Scientist: How does an antibody grip a largely helical surface where acidic and basic side chains sit side by side? A charge that suits one residue may repel its neighbor. Our target is a PIN domain-containing protein from the DPANN group, and our binder is an antibody Fv.

The target sequence is: MSEGRYFYDTNAICEILKGNPAYKERSKAGGSTTLFNLAELNYSLKRQGKERADEQTTDYASCLVDVTVADVLEAMSLRVMRRAFSVPDAIGYVVAKRLGLKFLTGDKEFQGMDNVEFVK

The starting design is: VH: QVQLVQSGAELKKPGSSVKVSCKASGYNIINHTINWVKQAPGQGLEWIGRILALQGRTHYNQDFKDKATLTVDKSTNTAYMELSSLRSEDTAVYYCARSVFGSLGDWGQGTLVTVSS VL: DIQMTQSPSTLSASVGDRVTITCKASENVYSDLSWYQQKPGKAPKLLIYGADDLETGVPSRFSGSGSGTDFTLTISSLQPDDFATYYCGQGYSLTMTFGQGTKVEVK

A model of the two together, with the target as the first chain:
Amino acid sequence: MSEGRYFYDTNAICEILKGNPAYKERSKAGGSTTLFNLAELNYSLKRQGKERADEQTTDYASCLVDVTVADVLEAMSLRVMRRAFSVPDAIGYVVAKRLGLKFLTGDKEFQGMDNVEFVK
Amino acid sequence: QVQLVQSGAELKKPGSSVKVSCKASGYNIINHTINWVKQAPGQGLEWIGRILALQGRTHYNQDFKDKATLTVDKSTNTAYMELSSLRSEDTAVYYCARSVFGSLGDWGQGTLVTVSS
Amino acid sequence: DIQMTQSPSTLSASVGDRVTITCKASENVYSDLSWYQQKPGKAPKLLIYGADDLETGVPSRFSGSGSGTDFTLTISSLQPDDFATYYCGQGYSLTMTFGQGTKVEVK
């Protein structure tokens, strides 16, 4: 039986980069993300003054998956119903489901949703 | 599947320069960071610097900032290291290596540069 | 720069021995510590990344442990293919640095 792989939201990537032990095994399991998440990541790292921000962001380039217009349409319909979701999170959640990946997040708004692995 | 193939050995005179190539296959170099490492005969590993191919941004070991120049040619998927003002202590094997999260997972085969008068 | 100090510099061992190599960083590198194996005339090969994660294709007799400043590479039962020089390297700081190496040779 194959083991599931993750979709990393921006916070999950940040926690992996910090070396948070709660994310160690999930980082080893591998995952995907989108350009929207990398934009948030790069901005966050730069606000923190991280000198290796561009290198660390680029290290996730091999994890990128395409976002389709259909993904956007579905994600925005979801966001209308769940207004607390950010645009990247709504897109990431829909993309994760389409690709058979578990959506890895620390965002309480996703806790208890199908296909989500919540880690605080 | 990922390979880094370096140019061949070089015999150089003091005062000259050398440009070592490192061609990537199995991935697009633009999405990666290429490092260069020196190993003098019988010695350990010494990091020279890295280049983030996407933007051409470099970071050098301070000991090499006036010795080495790192560049990338995106069209040929090739990284380069140029060593200037060669001296006998520059005799070494030079490696290129791809880093991910601070680890050097893929290494070129090495290029011997010999500097002798 | 963060200095990396390996112990021992040279180690004589027999096939089947448990081998332990240590690496000490002068500053906290968290888990950004890798172990490399190098045989004469060959490029280094990554064995362990993230202090304790085995690189693909590396035999399970290799293991890594530690965090912060003190790290250990262990070979549970030395095989003939394991006689080589081993380096630790940190990738936490802007300037990557390596330990001086540990040569594991036939007793």

Colleague: At the start, VH Arg50 and Arg57 form salt bridges with target Glu55 and Asp54, while VL Asp52 and Asp53 pair with target Lys24 and Lys28. VH Phe101 rests against target Asp59 and Tyr60, and the CDR-L3 backbone hydrogen-bonds to target Arg52. Numbering runs sequentially along each chain. All structures and outcomes here are computed predictions, with nothing measured at the bench. Each step is compared with the reference, the best design up to that point.

Scientist: What does VH Thr33Ser do in CDR-H1?

Colleague: Predicted affinity increases greatly, and this becomes the reference. Threonine only grazes target Glu55, whereas serine sits against it and makes a hydrogen bond. Losing the methyl group may let the hydroxyl approach the carboxylate. VH His32 also gains a hydrogen bond to target Asp59, and VL Asp53 a salt bridge to target Lys24.

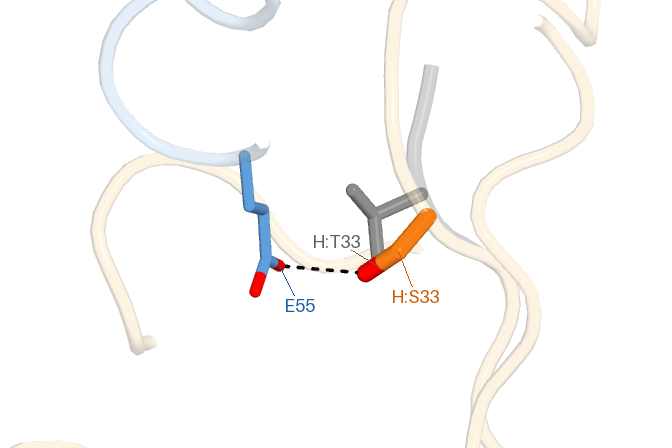
VH Thr33Ser, with the old side chain in gray, the new one in orange and target Glu55 in blue. Here and below, any dashes link polar atoms that lie close in one sampled model; a bond that most other predictions lack is treated as absent in the text.

Scientist: And VH Asn31Ser, in the same loop?

Colleague: Predicted affinity decreases sharply. Asparagine lightly brushes target Thr58, Asp59 and Ala61, and the serine variant cannot be placed reliably on the target. Such faint contacts don't explain so large a loss.

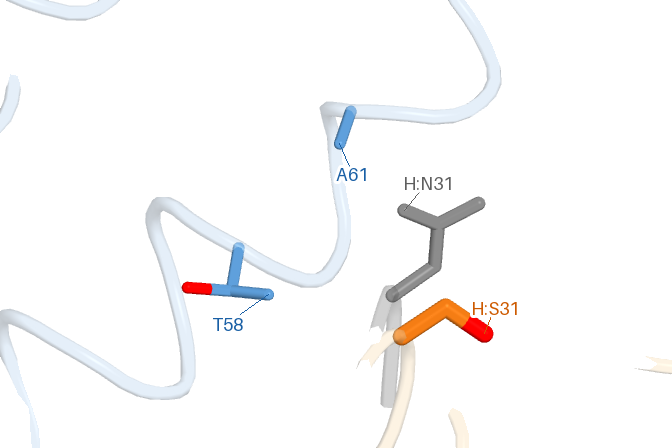
VH Asn31Ser with target Thr58 and Ala61.

Scientist: How about VL Gly91Arg in CDR-L3?

Colleague: It decreases predicted affinity. Arginine keeps glycine's backbone hydrogen bond to target Arg52 and adds a salt bridge to target Glu55. However, it brings positive charge near target Arg52, which also loses its bond to the VL Ser93 backbone. Those costs probably outweigh the new pairing.

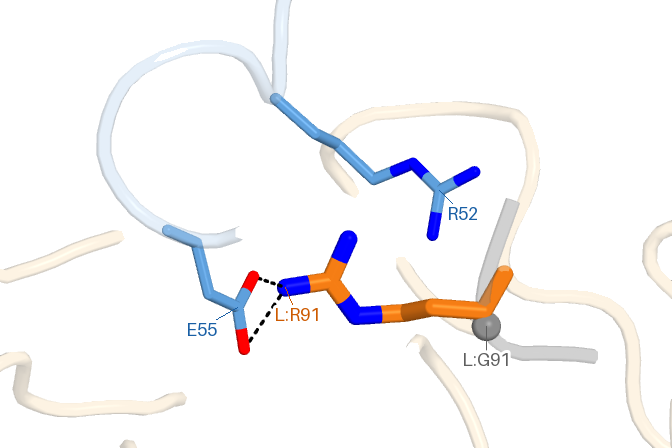
VL Gly91Arg with target Arg52 and Glu55.

Scientist: Back in CDR-H1, what comes of VH Ser33Arg?

Colleague: A large decrease in predicted affinity. Serine hydrogen-bonds to target Glu55, but with arginine no dependable binding arrangement emerges. Although its charge complements glutamate, it is probably too long for this spot.

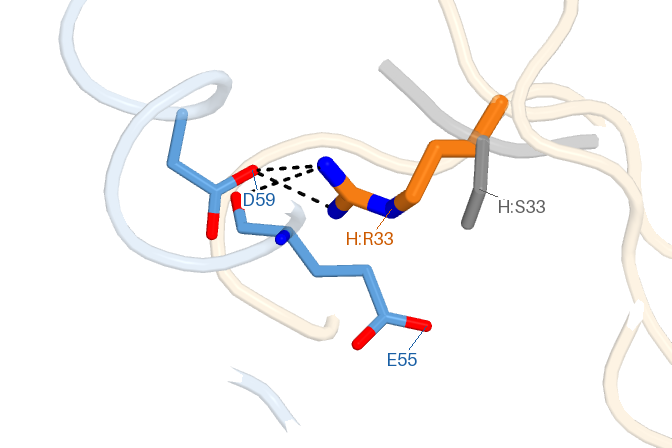
VH Ser33Arg with target Glu55 and Asp59.

Scientist: What happens with VH Phe101Gln in CDR-H3?

Colleague: Predicted affinity increases, so the edit joins the reference. Phenylalanine lies against target Leu17, Asp59 and Tyr60. Glutamine gives up the tyrosine contact but keeps the others, including the backbone hydrogen bond to target Asp59. It adds hydrogen bonds to that aspartate and to the side chain and backbone of target Gln56, while VH Ser99 gains one to target Glu55. An amide can both donate and accept hydrogen bonds, which likely suits this polar patch better than a ring.

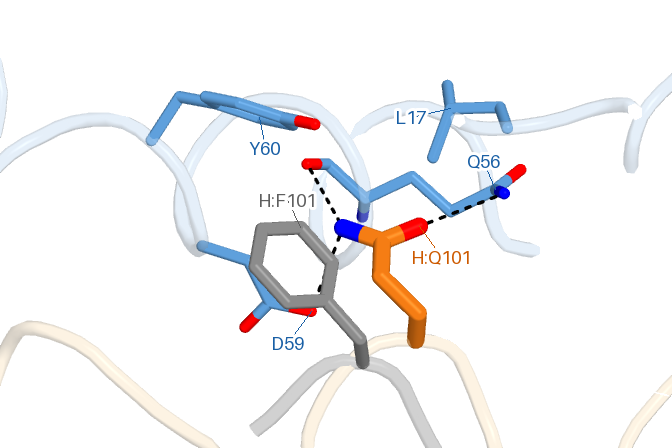
VH Phe101Gln with target Leu17, Gln56, Asp59 and Tyr60.

Scientist: And the adjacent pair, VH Ser99Gln/Val100Arg?

Colleague: Together they decrease predicted affinity steeply. In the reference, the serine bonds to target Glu55 and the valine skims target Asp59. The variant has no trustworthy modelled placement. Crowding is plausible, but neither edit can be blamed alone.

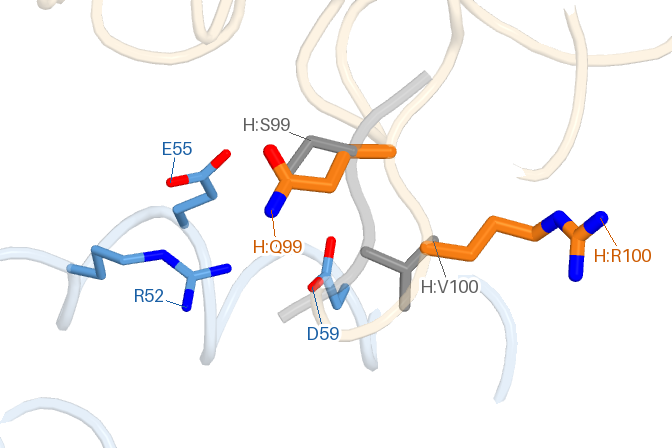
VH Ser99Gln/Val100Arg with target Arg52, Glu55 and Asp59.

Scientist: What does VL Asp32Tyr do in CDR-L1?

Colleague: Predicted affinity stays about level, and the reference keeps aspartate. That residue has no stable target contact, whereas tyrosine hydrogen-bonds to target Gln56 and the backbone of target Leu17. Extra bonds need not pay, perhaps because polar groups must give up water to form them.

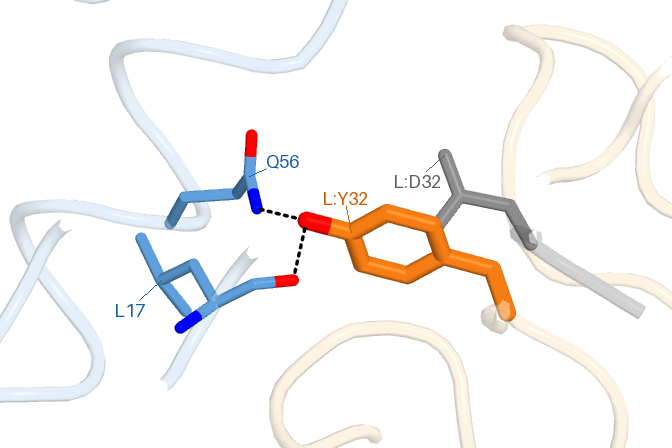
VL Asp32Tyr with target Leu17 and Gln56.

Scientist: How does VH Ser33Asn fare?

Colleague: Predicted affinity decreases greatly. Serine's close bond to target Glu55 gives way to a complex too uncertain to interpret. Since threonine, arginine and asparagine all do much worse than serine, the position seems to need a very small hydrogen-bond donor.

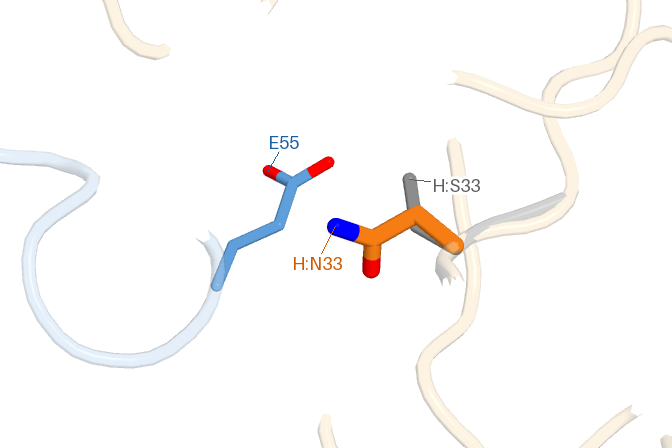
VH Ser33Asn, laid onto the earlier design's pose, with target Glu55.

Scientist: What about VH Ser99Trp in CDR-H3?

Colleague: This step decreases predicted affinity. Tryptophan spreads across target Arg52, Glu55, Gln56 and Asp59, but serine's hydrogen bond to the glutamate disappears. Target Arg52 also trades its bond to the VL Gly91 backbone for one to VL Leu94. Covering charged groups with a bulky ring may cost more than the added contact returns.

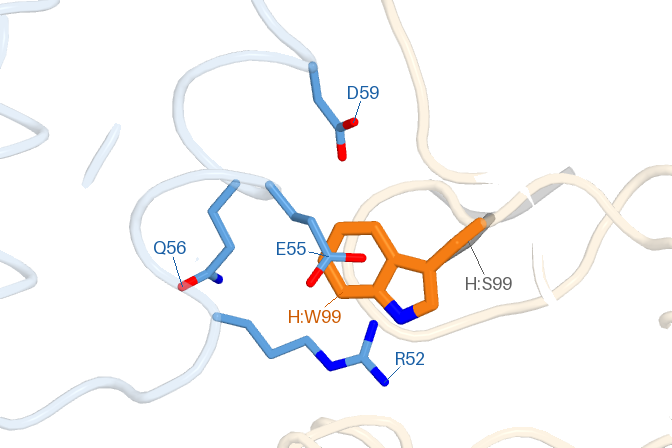
VH Ser99Trp with target Arg52, Glu55, Gln56 and Asp59.

Scientist: Over in CDR-L3, what follows from VL Tyr92His?

Colleague: Little change in predicted affinity, so tyrosine stays. It makes glancing contact with target Lys50 and Arg52, and histidine only with the latter. Neither ring appears to contribute much.

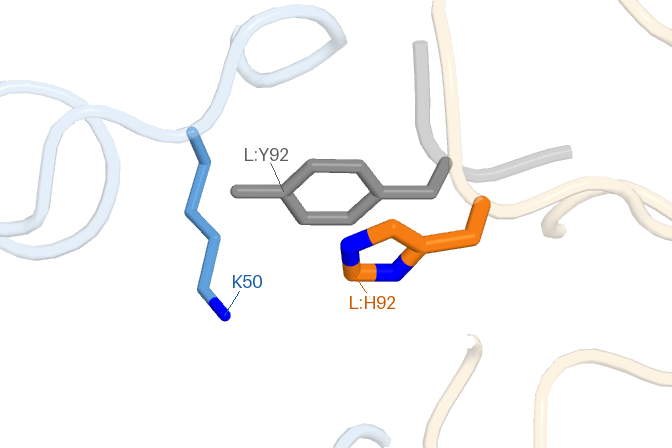
VL Tyr92His with target Lys50.

Scientist: And VL Leu94Ile, further along that loop?

Colleague: Predicted affinity is essentially unchanged, and leucine remains. Both isomers lean on target Glu51. Isoleucine lacks leucine's backbone hydrogen bond to it, apparently at little cost.

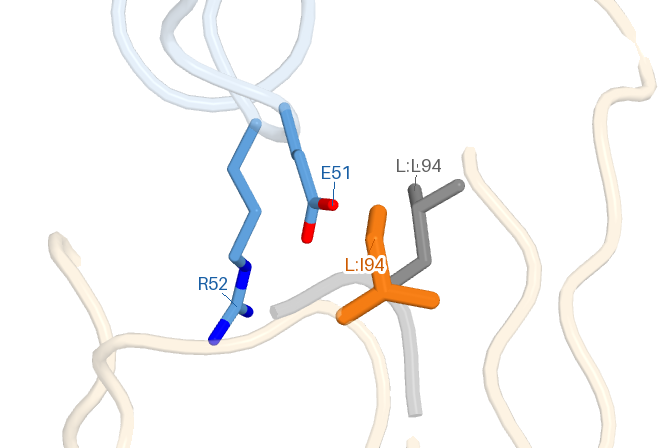
VL Leu94Ile with target Glu51 and Arg52.

Scientist: What of VL Met96Tyr, also in CDR-L3?

Colleague: Here predicted affinity decreases. Methionine just reaches target Arg52, and tyrosine makes no consistent target contact. That small difference leaves the loss largely unexplained.

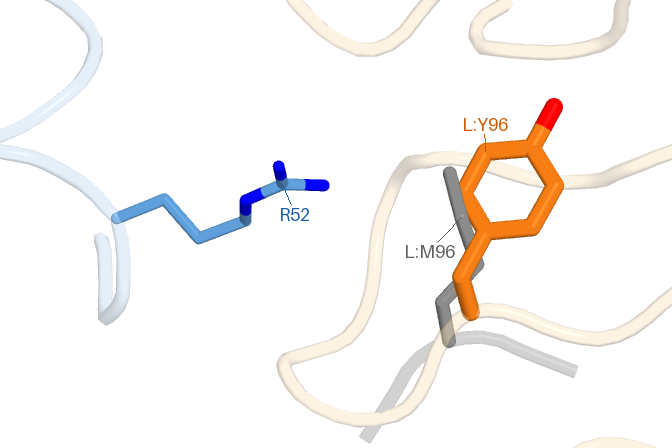
VL Met96Tyr with target Arg52.

Scientist: What does VH Leu54Val/VL Tyr30Asp do, across CDR-H2 and CDR-L1?

Colleague: The pair increases predicted affinity, and both edits enter the reference. Valine rests on target Thr58, as leucine does. Aspartate forms a salt bridge with target Lys50, where tyrosine has no lasting target contact. The charge pair is a plausible contributor, but this step cannot separate the two edits.

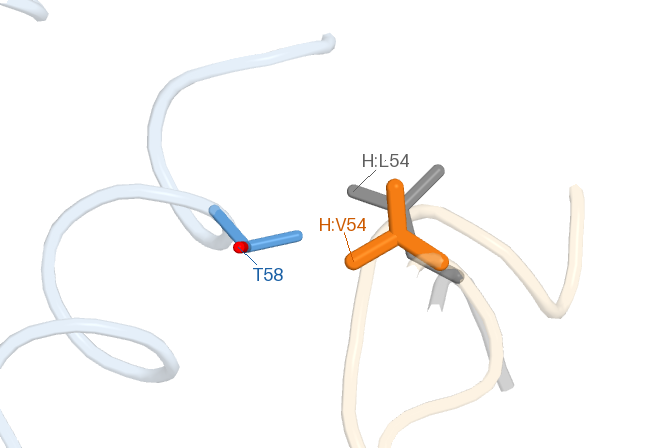
VH Leu54Val with target Thr58.

Scientist: How does VH Arg50Leu in CDR-H2 turn out?

Colleague: Predicted affinity decreases. Arginine forms a salt bridge with target Glu55 while lying against the like-charged target Arg52. Leucine hardly reaches either, and a backbone bond gained between VL Ser93 and target Arg52 doesn't compensate. The bridge seems worth the nearby repulsion here.

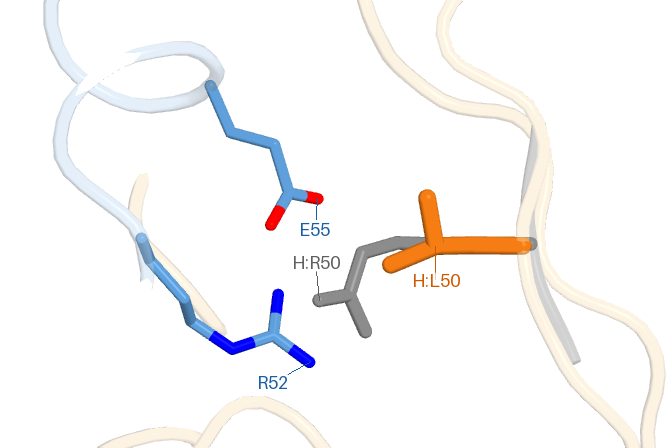
VH Arg50Leu with target Arg52 and Glu55.

Scientist: And VL Asp53Asn in CDR-L2?

Colleague: Predicted affinity holds roughly steady, and aspartate is retained. Its salt bridge to target Lys24 becomes a hydrogen bond with asparagine, suggesting that a neutral polar partner is enough.

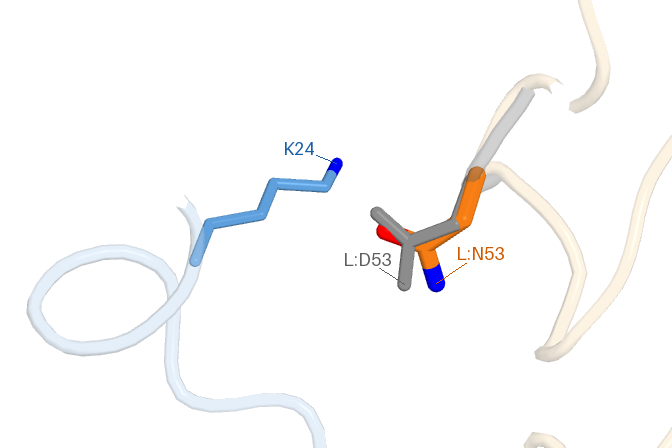
VL Asp53Asn with target Lys24.

Scientist: What happens with VH Val100Ile in CDR-H3?

Colleague: It leaves predicted affinity about the same, so valine stays. Isoleucine's extra carbon turns a marginal touch on target Asp59 into firmer contact, but hydrocarbon against an acidic residue probably offers little.

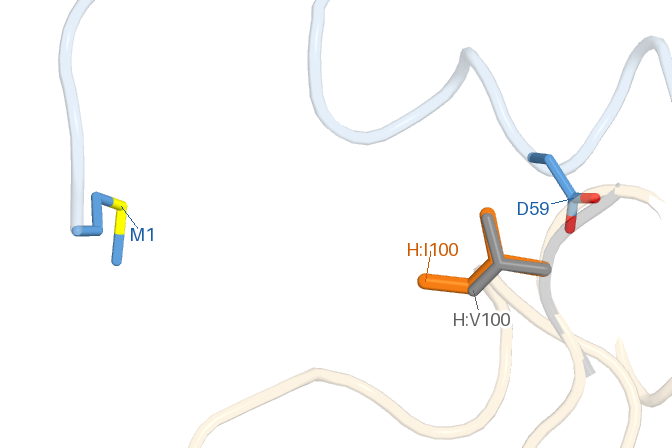
VH Val100Ile with target Met1 and Asp59.

Scientist: And VH Gly102Asp, in the same loop?

Colleague: That decreases predicted affinity. Glycine scarcely meets target Arg52, while aspartate forms a salt bridge with it and hydrogen-bonds to target Gln56. But the new charge lies near target Glu55, and VH Gln101 loses its contact with target Leu17 and its hydrogen bonds to target Gln56. Repulsion and the disturbed neighbor likely outweigh the gains.

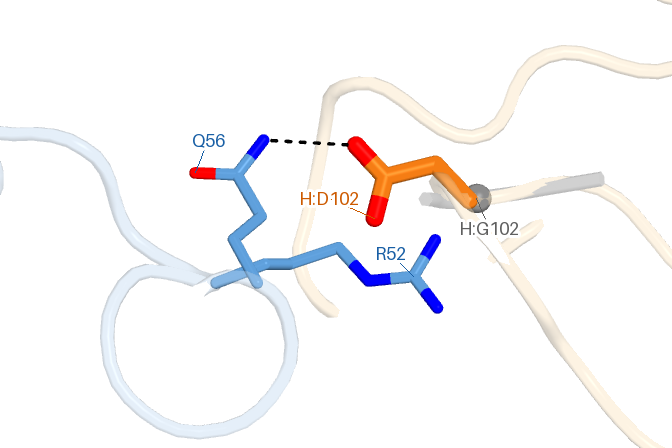
VH Gly102Asp with target Arg52 and Gln56.

Scientist: Which design comes out best overall?

Colleague: The one carrying VH Thr33Ser/Leu54Val/Phe101Gln and VL Tyr30Asp. Its predicted affinity increases greatly over the start, and its interface is modelled with confidence.

Its sequence is: VH: QVQLVQSGAELKKPGSSVKVSCKASGYNIINHSINWVKQAPGQGLEWIGRILAVQGRTHYNQDFKDKATLTVDKSTNTAYMELSSLRSEDTAVYYCARSVQGSLGDWGQGTLVTVSS VL: DIQMTQSPSTLSASVGDRVTITCKASENVDSDLSWYQQKPGKAPKLLIYGADDLETGVPSRFSGSGSGTDFTLTISSLQPDDFATYYCGQGYSLTMTFGQGTKVEVK

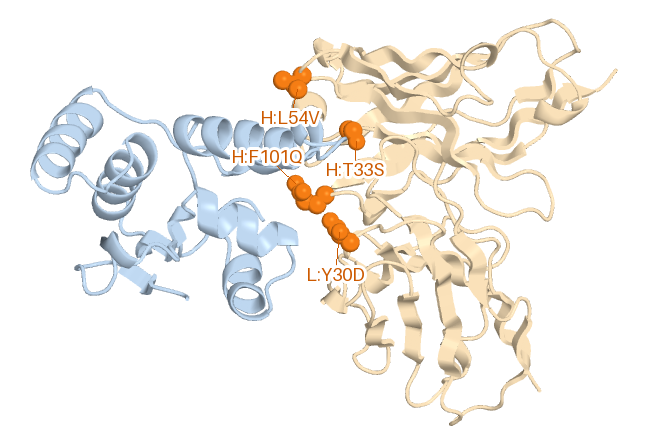
The whole final complex, with the target in pale blue, the binder in pale orange and side chains that differ from the start as orange spheres.

Scientist: So what does this target want from a binder?

Colleague: The predictions favor closely fitted polar contacts around target Glu55, Gln56 and Asp59. The glutamate is held by small hydroxyl side chains at VH Ser33 and Ser99 and the positive charge of VH Arg50. The amide of VH Gln101 serves target Gln56 and Asp59, with VH His32 also bonding to the aspartate.

Around that center, they favor a polar partner for target Lys24 at VL position 53, and aliphatic side chains at VH Leu52 and VL Leu94. VL Asp30 facing target Lys50 and VH Val54 on target Thr58 are supported only as a pair.

They also favor keeping VH Asn31 and VL Met96, for unclear reasons. They disfavor larger side chains at VH positions 33 and 99, and replacing VL Gly91 or VH Gly102 with a charged residue that gains a salt bridge but meets a like charge next door.